# Fitting a minibinder to the helices of FliJ

Exposed tryptophans and leucines offer a binder greasy surface to cover, but charged neighbours make it hard to do so without stranding a charge away from water. That is the problem posed by this helical site on flagellar FliJ from Roseobacteraceae. Every structure and binding outcome here is a computed prediction, with no assay behind it.

Target sequence: MTSGIDDLVQVTDTLCEQALEAHRRNLAKSQSIAQEIEEIDSLRVAAQHDGEGLQARRLVGADTLWQGWLMRRRADLMRDAAMARAYEGESLAKARTAFARAEASKSILEDERQKAKKKALLRDADRLDEQSTLRQGFGY

Starting 84-residue minibinder: MELSEKEEKILEEAKEKVKKLAEELSKDLTEEGLDEFGKKQLKLQINVRKKHGGLSSAFQARMDMQFGIFYAQFKEKVEEKEKQ

Modelled complex:
């Protein structure tokens, strides 16, 4: 009887753990993308602040090419961030559903265990009453 | 605008890492290889800033300029390969 409910709890727990892990990976990815965008922005601010060294920049020309690449990378990351936020929302919804199912199965199992425990206590009380009655029957 | 002895050492170490990166990726002189070089060079630049606190604005300008030179050199190799 309870082995079927135990199996249900194990399955719903496993699915919940998988959904939570998938959501955690999506959160980590969103955060990693946001961090890289912020890091690129910090490099741009540093370059602008020192931007009045015009002679060195004009001679190199290469700084302009690297800054161009950084801006293209940033645009790609912004697109990736939008997609990652969408996956994050989807995985959160799935994790919430899986969690609710796991909690419901645990509640069913807990209810069955409490019913069994109460039944056992009633049987033990009946045994003690029988033992007490037998002692009185012996007259002592 | 002079770099400290510590800053000069940090810059030389970063330059050596980029030179090794460029050698490794020279096997793939394509636009995809150039983009991979850019991604790895970006990680190097960010890691130097994270690892070392108190780097001066002069250091940051020198590193940015040097990394720009490395990117332009790699890009030139890619363009020369494509023209041949």
């Amino acid at each position: 009887m309870t082995s079927g409910i135990d199996d249900l709890v194990q399955v719903t727990d496993t699915l919940c753990e998988q959904a939570l892990e998938a959501h955690r990976r999506n959160l980590a990815k969103s955060q990693s993308i946001a961090q890289e965008i912020e890091e690129i922005d910090s490099l741009r601010v540093a370059a602008q602040h020192d931007g009045e060294g015009l002679q060195a920049r004009r001679l190199v020309g290469a700084d302009t090419l690297w800054q161009g690449w950084l801006m293209r990378r940033r645009a790609d990351l912004m697109r990736d961030a939008a997609m990652a936020r969408a996956y994050e929302g989807e995985s959160l919804a799935k994790a919430r559903t899986a969690f609710a199912r796991a909690e419901a199965s645990k509640s069913i199992l807990e209810d069955e265990r409490q019913k069994a425990k109460k039944k056992a206590l009633l049987r033990d009380a009946d045994r003690l009453d029988e033992q007490s009655t037998l002692r009185q029957g012996f007259g002592y | 605008m002079e770099l400290s002895e510590k800053e000069e050492k940090i810059l030389e170490e970063a330059k050596e890492k980029v030179k090794k990166l460029a050698e490794e990726l020279s096997k793939d002189l394509t636009e995809e290889g150039l983009d991979e070089f850019g991604k790895k060079q970006l990680k190097l630049q960010i890691n130097v800033r994270k690892k070392h606190g108190g780097l001066s604005s002069a250091f940051q300008a020198r590193m940015d300029m040097q990394f720009g030179i490395f990117y332009a050199q790699f890009k030139e190799k890619v363009e020369e390969k494509e023209k041949q």

The binder lays helices 2 and 3 against the target. In each round a script mutates the parent sequence, meaning the best design so far. All mutations are in the binder.

## The polar edge and the helix 3 face

Problem 1. Would you expect Gln41 to Arg with Lys50 to Arg to destabilise the complex?

Solution. Yes, severely, in the prediction, and no reliable placement emerges. In the parent, Gln41 lies against target Trp66 and Lys50 pairs with target Glu39. Arginine keeps lysine's charge but has a broader tip, so crowding at either site is plausible.

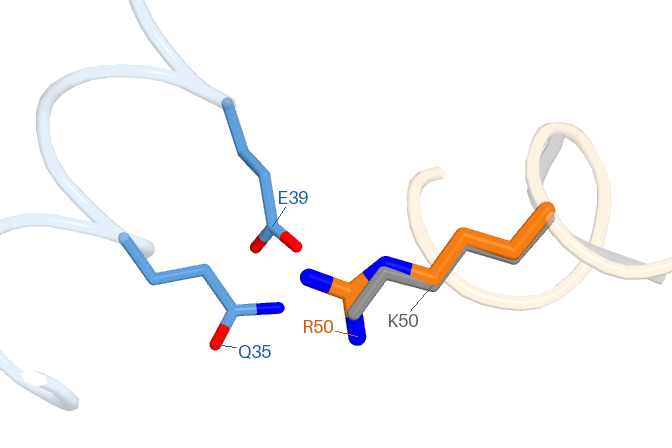
Lys50 to Arg, overlaid on the earlier pose near target Gln35 and Glu39, with the old side chain gray, the new orange and the target blue. Only one of the repeated predictions is pictured each time, with dashes for its possible hydrogen bonds; the text counts only contacts that most of the models share.

Problem 2. Is Gly68 to Ala with Ile69 to Lys likely to hurt the interaction?

Solution. No, it should help, and this becomes the parent sequence. Gly68 only grazes target Ala62, Asp63 and Trp66, whereas alanine rests against them. Position 69 stays marginal, and binder Leu42 and Gln45 lose contact with target Trp66. A methyl that fills a small gap and favours a helix is the likelier cause, though it is not tested alone.

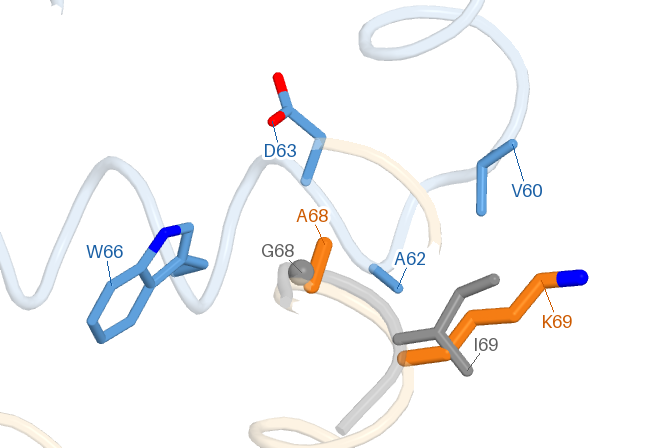
Gly68 to Ala and Ile69 to Lys near target Ala62, Asp63 and Trp66.

Problem 3. Is it fair to say that Gln45 to Met with Lys69 to Ile outperforms the parent?

Solution. No, predicted binding is on par, so the parent stays. Methionine meets target Leu43 as glutamine does, and position 69 still just brushes target Ala62. Binder Arg49 replaces Lys50 as the partner of target Glu39, perhaps an even trade.

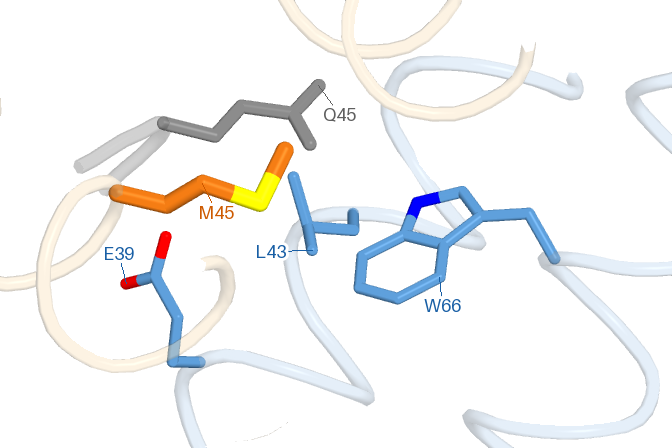
Gln45 to Met near target Glu39, Leu43 and Trp66.

Problem 4. Does Met65 to Glu with Lys69 to Tyr improve binding?

Solution. No, it is predicted to be roughly neutral and is not kept. Neither residue at 65 holds a steady contact, and Tyr69 gives up lysine's faint touch on target Ala62. Such peripheral positions seem to tolerate very different chemistry.

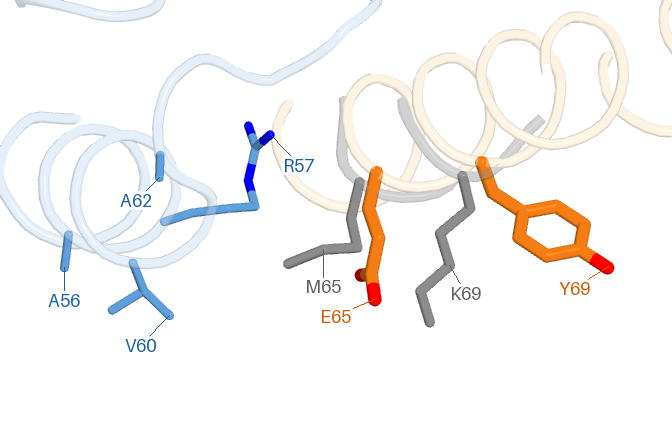
Met65 to Glu and Lys69 to Tyr near target Val60 and Ala62.

Problem 5. Is Ala61 to Ser with Tyr71 to Phe an upgrade?

Solution. No, it is a predicted sideways move, also dropped. Phenylalanine covers target Leu65, Trp66 and Trp69 just as tyrosine does, suggesting that the ring matters more than the hydroxyl. Position 61 loses only a glancing contact with target Asp50.

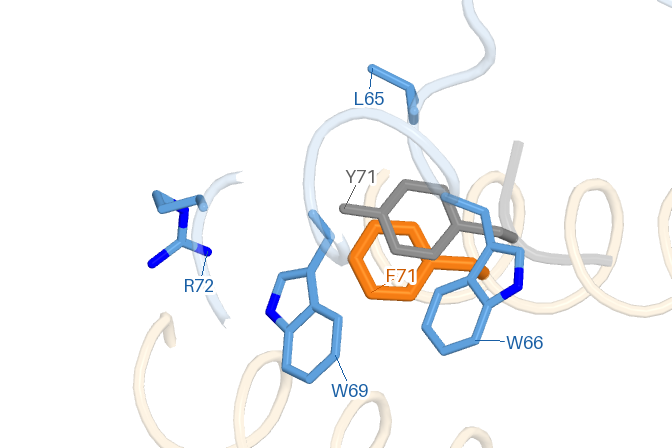
Tyr71 to Phe near target Leu65, Trp66 and Trp69.

## Around the target's tryptophans

Problem 6. Imagine the parent with Gly38 to Ile, Ile46 to Tyr and Ala72 to Leu. How would its affinity compare?

Solution. Predicted affinity is far lower, with no dependable pose. In the parent, Gly38 skims target Trp66 and Trp69, Ile46 sits on target Glu39 and Leu43, and Ala72 skims target Ala62 and Leu65. Every mutation adds bulk, and any could push the helices apart.

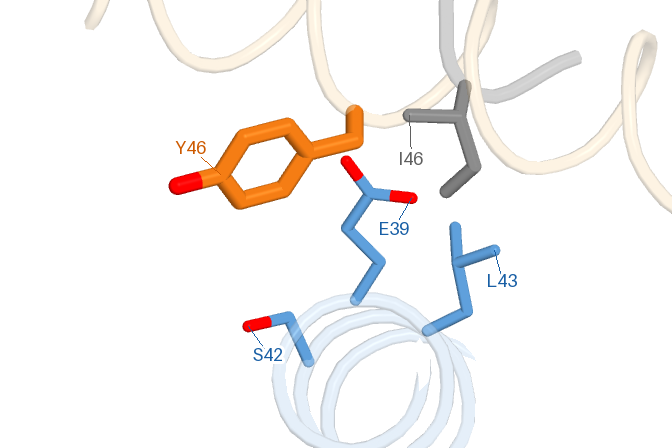
Ile46 to Tyr near target Glu39, Ser42 and Leu43.

Problem 7. Would you expect Lys39 to Val with Ser57 to Ile to destabilise the complex?

Solution. Yes, greatly, according to the model, which cannot place this binder with confidence. Lys39 lies along target Trp69 and Arg73 despite the like charge, and short, branched valine probably cannot match that reach. Ser57, against target Asp50, also turns greasy and may share the blame.

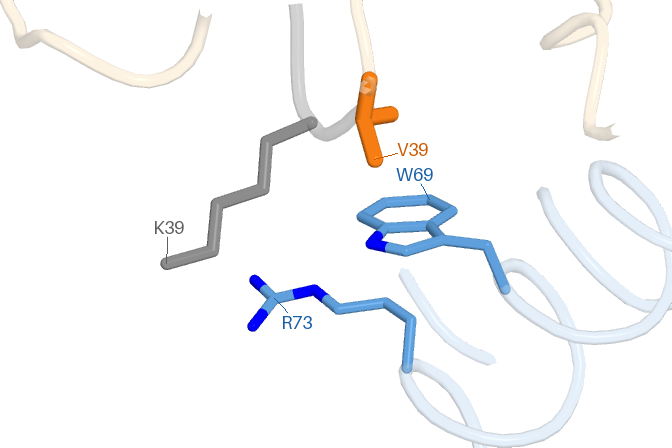
Lys39 to Val, overlaid on the earlier pose near target Trp69 and Arg73.

Problem 8. Are Lys39 to Val, Asp64 to Thr, Ala68 to Gly and Tyr71 to Phe together likely to hurt the interaction?

Solution. Yes, they likely hurt it badly, leaving the pose uncertain. Besides shortening position 39, they remove the acid that pairs with target Arg57 and the methyl against target Trp66. Phe71, tolerated earlier, is the weakest suspect.

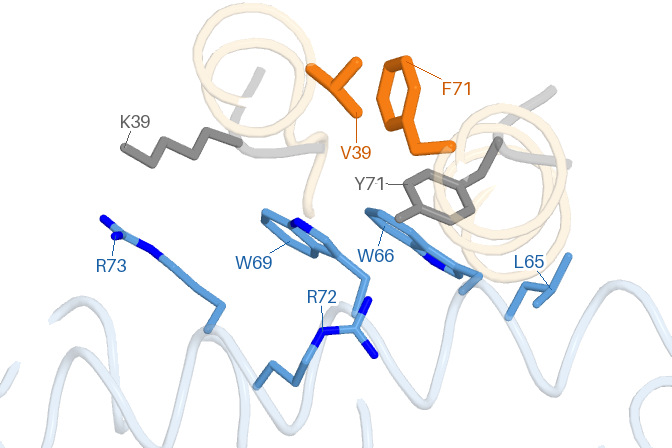
Tyr71 to Phe and Lys39 to Val, overlaid on the earlier pose near target Trp66, Trp69 and Arg73.

Problem 9. Does a variant with Gly38 to Ala, Lys39 to Arg, Met65 to Val and Phe67 to Met outperform the parent?

Solution. No, its computed performance is on par, and the parent stands. Ala38 settles onto target Trp66 and Trp69, and Met67 onto target Trp66, while position 65 stays uninvolved. Arg39 preserves lysine's contacts, consistent with a need for length. Closer contact does not always bring a gain.

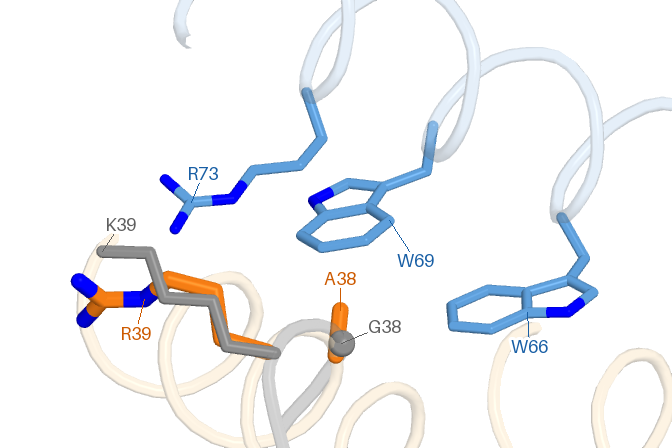
Lys39 to Arg and Gly38 to Ala near target Trp66, Trp69 and Arg73.

Problem 10. Does Lys39 to Gln with Ala68 to Ile improve binding?

Solution. No, it makes predicted binding worse. Glutamine still reaches target Trp69 and Arg73, now without the like charge. Ile68 keeps alanine's partners, and binder Met65 gains target Leu59. These contacts do not explain the loss, though isoleucine may fit too tightly.

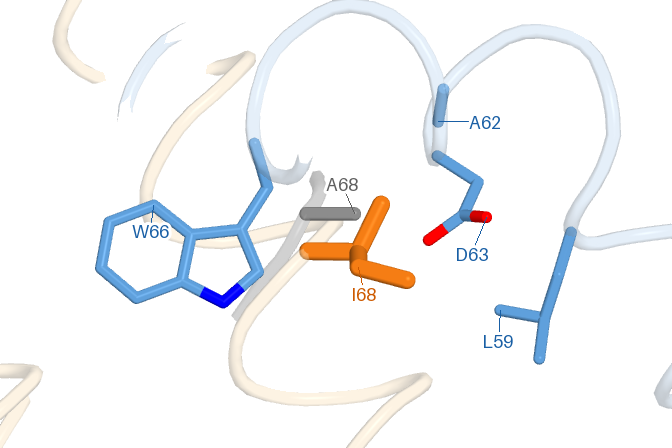
Ala68 to Ile near target Leu59, Ala62, Asp63 and Trp66.

## Around target Glu39 and Leu43

Problem 11. Are Asp35 to Arg, Ile46 to Leu and Arg49 to His an upgrade?

Solution. No, they are a steep predicted downgrade with no trustworthy pose. In the parent, Asp35 hydrogen-bonds to target Trp69, Ile46 meets target Glu39 and Leu43, and Arg49 bonds to the backbone of target Ser42. Arginine cannot accept a hydrogen bond as aspartate does, but the causes cannot be separated.

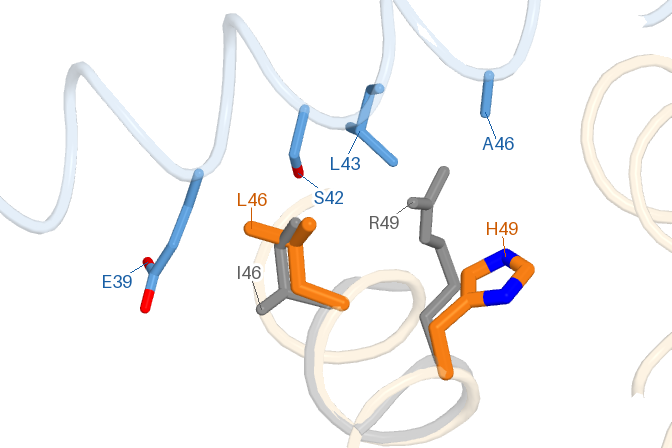
Ile46 to Leu and Arg49 to His, overlaid on the earlier pose near target Glu39, Ser42 and Leu43.

Problem 12. Imagine the parent with Arg49 to Glu and Phe67 to Ser. How would its affinity compare?

Solution. Predicted affinity is comparable, so nothing is kept. Glu49 loses the bond to target Ser42 and only brushes target Leu43, while Ser67 sits against target Trp66. Tolerance of a charge reversal suggests that Arg49 contributes little in this parent.

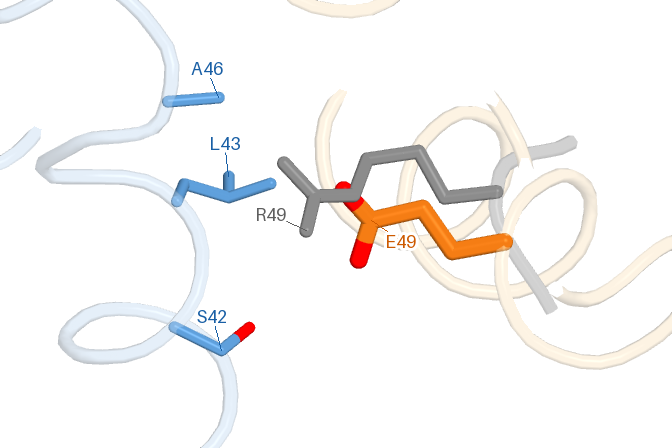
Arg49 to Glu near target Ser42, Leu43 and Ala46.

Problem 13. Would you expect Asp28 to Asn, Glu31 to Asp, Asp64 to Asn and Lys69 to Ile to destabilise the complex?

Solution. No, the complex is likely stabilised, and all four enter the parent sequence. Position 64 trades its salt bridge with target Arg57 for contact with target Leu43 and a hydrogen bond to target Trp66. A neutral amide may be easier to bury there than an acid. Ile69 reaches target Leu59, while positions 28 and 31 make no lasting contact. Helix 2 also finds new partners, with Ile46 meeting target Glu36 and Arg49 pairing with target Glu39. The credit belongs to the set.

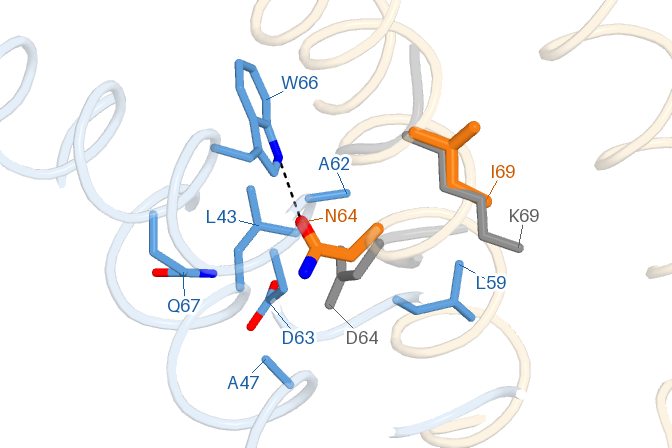
Asp64 to Asn and Lys69 to Ile, with the old binder overlaid on the new pose, near target Leu43, Leu59 and Trp66.

## Between the target's helices

Problem 14. Is Leu42 to Phe with Phe67 to Lys likely to hurt the interaction?

Solution. Yes, it likely does. Leu42 nestles against target Glu36, Glu39 and Ile40. Phenylalanine leaves Glu39 and extends to target Leu43, Trp69 and Leu70, while Lys67 rests on target Trp66. Since position 67 has accepted other residues, an oversized ring at 42 is the likelier cause.

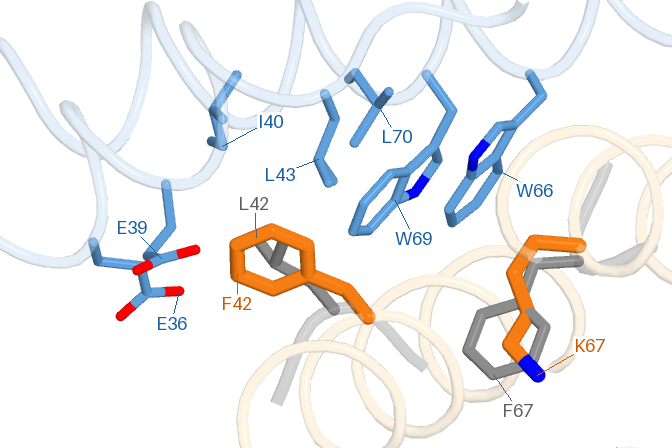
Leu42 to Phe and Phe67 to Lys near target Ile40, Leu43, Trp66 and Trp69.

Problem 15. Does a variant with Ile46 to Leu, Gln60 to Ala and Ala68 to Met outperform the parent?

Solution. No, it is predicted to fall far short. Leu46 loses target Glu36, and Ala60 loses glutamine's light contacts. Met68 spreads onto target Leu59 and Asp63, but binder Asn64 loses both target Leu43 and Trp66. Bulk at 68 may prop the interface open, although Leu46 also features in an earlier large loss.

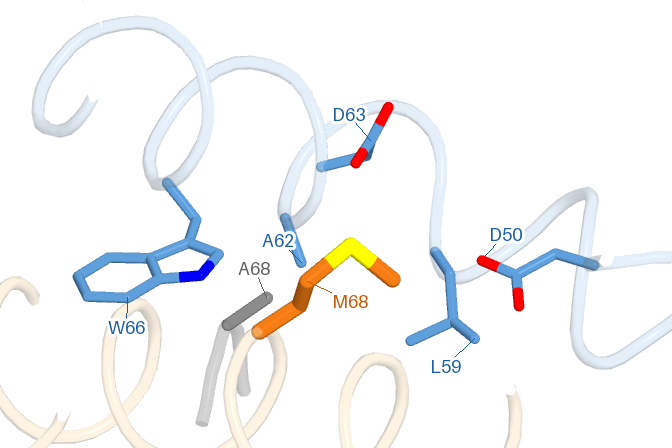
Ala68 to Met near target Leu59, Ala62, Asp63 and Trp66.

Problem 16. Do Lys39 to Val, Ser57 to Leu, Asn64 to Ser and Met65 to Gly improve binding?

Solution. No, predicted binding is much worse, and the placement is unreliable. Ser57 has no steady partner in this parent, but the other mutations shorten side chains that touch the target: Lys39 at Trp69, Asn64 at Trp66, and Met65 at Leu59 and Asp63. Val39 is again a suspect, though never tested alone.

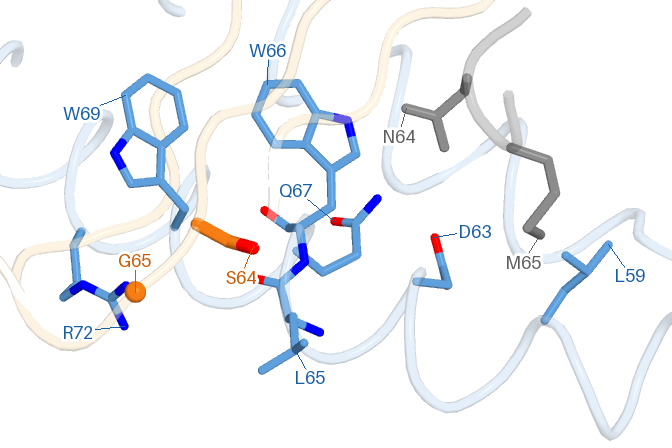
Asn64 to Ser and Met65 to Gly, overlaid on the earlier pose near target Leu59, Asp63 and Trp66.

Problem 17. Are Gln45 to Ala, Gln60 to Phe and Met65 to Gly an upgrade?

Solution. Yes, they are a predicted upgrade and join the parent sequence. Ala45 keeps target Glu39 but releases Leu43, Phe60 only skims target Glu39 and Ala46, and Gly65 just grazes target Leu59. Binder Phe67 settles onto target Trp66. The contacts hardly explain the gain, though smaller residues may let the helices seat better.

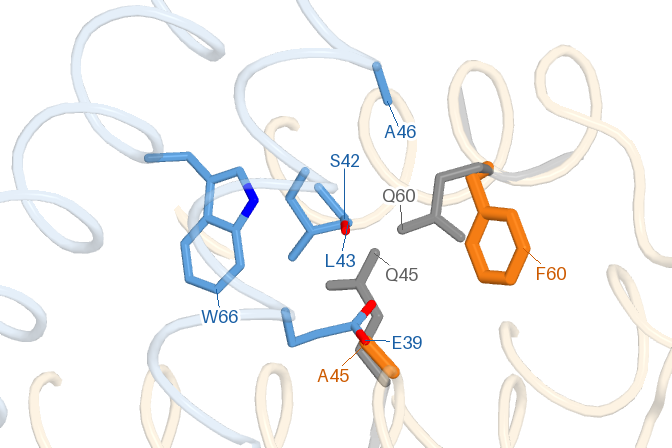
Gln45 to Ala and Gln60 to Phe near target Glu39, Leu43 and Ala46.

Problem 18. Imagine the parent with Asp35 to Glu and Leu42 to Tyr. How would its affinity compare?

Solution. Predicted affinity is far lower. Glu35 retains the hydrogen bond to target Trp69, while Tyr42 leaves target Glu39 for Leu43 and Trp69. The binder shifts, and its Lys39 loses target Trp69 and Arg73. As with phenylalanine, a ring at 42 seems too large.

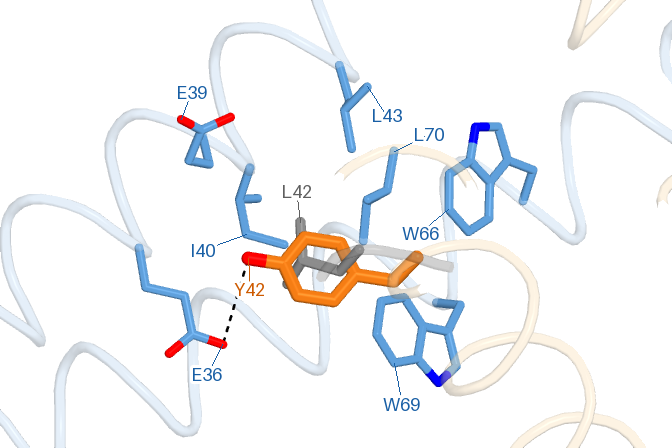
Leu42 to Tyr near target Glu39, Ile40, Leu43 and Trp69.

Problem 19. Would you expect Phe67 to Gln with Lys75 to Arg to destabilise the complex?

Solution. No, stability likely stays the same, and the parent is retained. Position 67 still touches target Trp66, and 75 still touches target Leu65. Binder Asn64 gains a hydrogen bond to target Gln67 but loses target Leu43, so the changes may cancel.

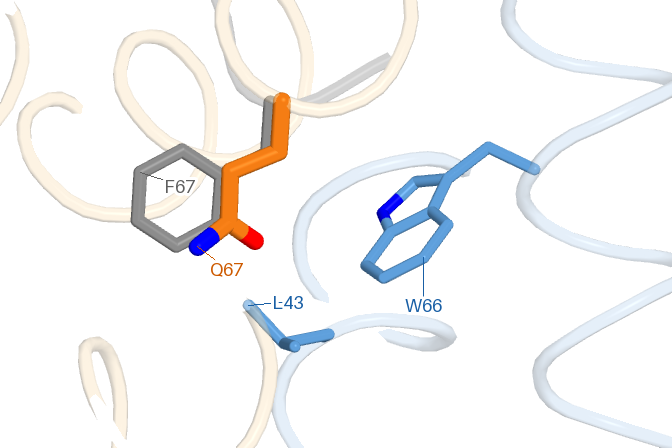
Phe67 to Gln near target Leu43 and Trp66.

## The interface as a whole

The best design comes from round 17. It has a confidently modelled interface and is predicted to bind far better than the start. It carries Asp28 to Asn, Glu31 to Asp, Gln45 to Ala, Gln60 to Phe, Asp64 to Asn, Met65 to Gly and Gly68 to Ala, with position 69 back to isoleucine.

Final sequence: MELSEKEEKILEEAKEKVKKLAEELSKNLTDEGLDEFGKKQLKLAINVRKKHGGLSSAFFARMNGQFAIFYAQFKEKVEEKEKQ

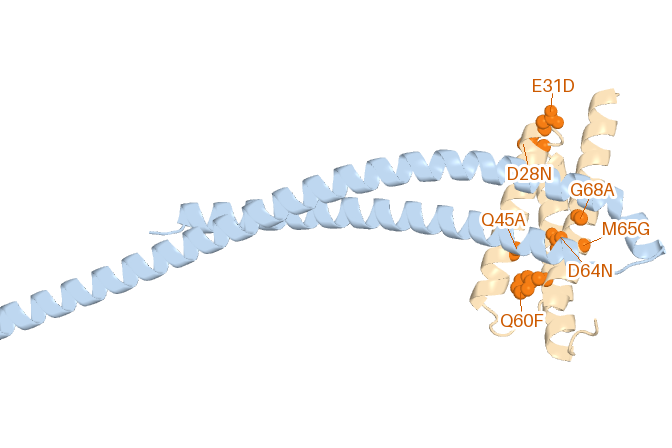
The final complex, with the target pale blue, the binder pale orange and side chains that differ from the start as orange spheres.

The predictions favour close cover of target Trp66 and Trp69. On binder helix 3, that means an aromatic ring at 71, a small alanine at 68 and a neutral amide at 64 to hydrogen-bond with Trp66. On helix 2, it means Gln41 against Trp66, a hydrogen-bond acceptor at 35 for Trp69, and a long lysine or arginine at 39.

Along target Glu36, Glu39 and Ile40, they favour binder Leu42 and Ile46, with a small residue at 45 and a basic one nearby to pair with Glu39. Binder positions 65, 67 and 69 accept varied chemistry.

Since mutations come in groups, the warnings are inferences. The predictions disfavour valine at binder position 39, rings at 42, leucine or tyrosine at 46 and bulk at 68, even where a larger side chain touches more of the target.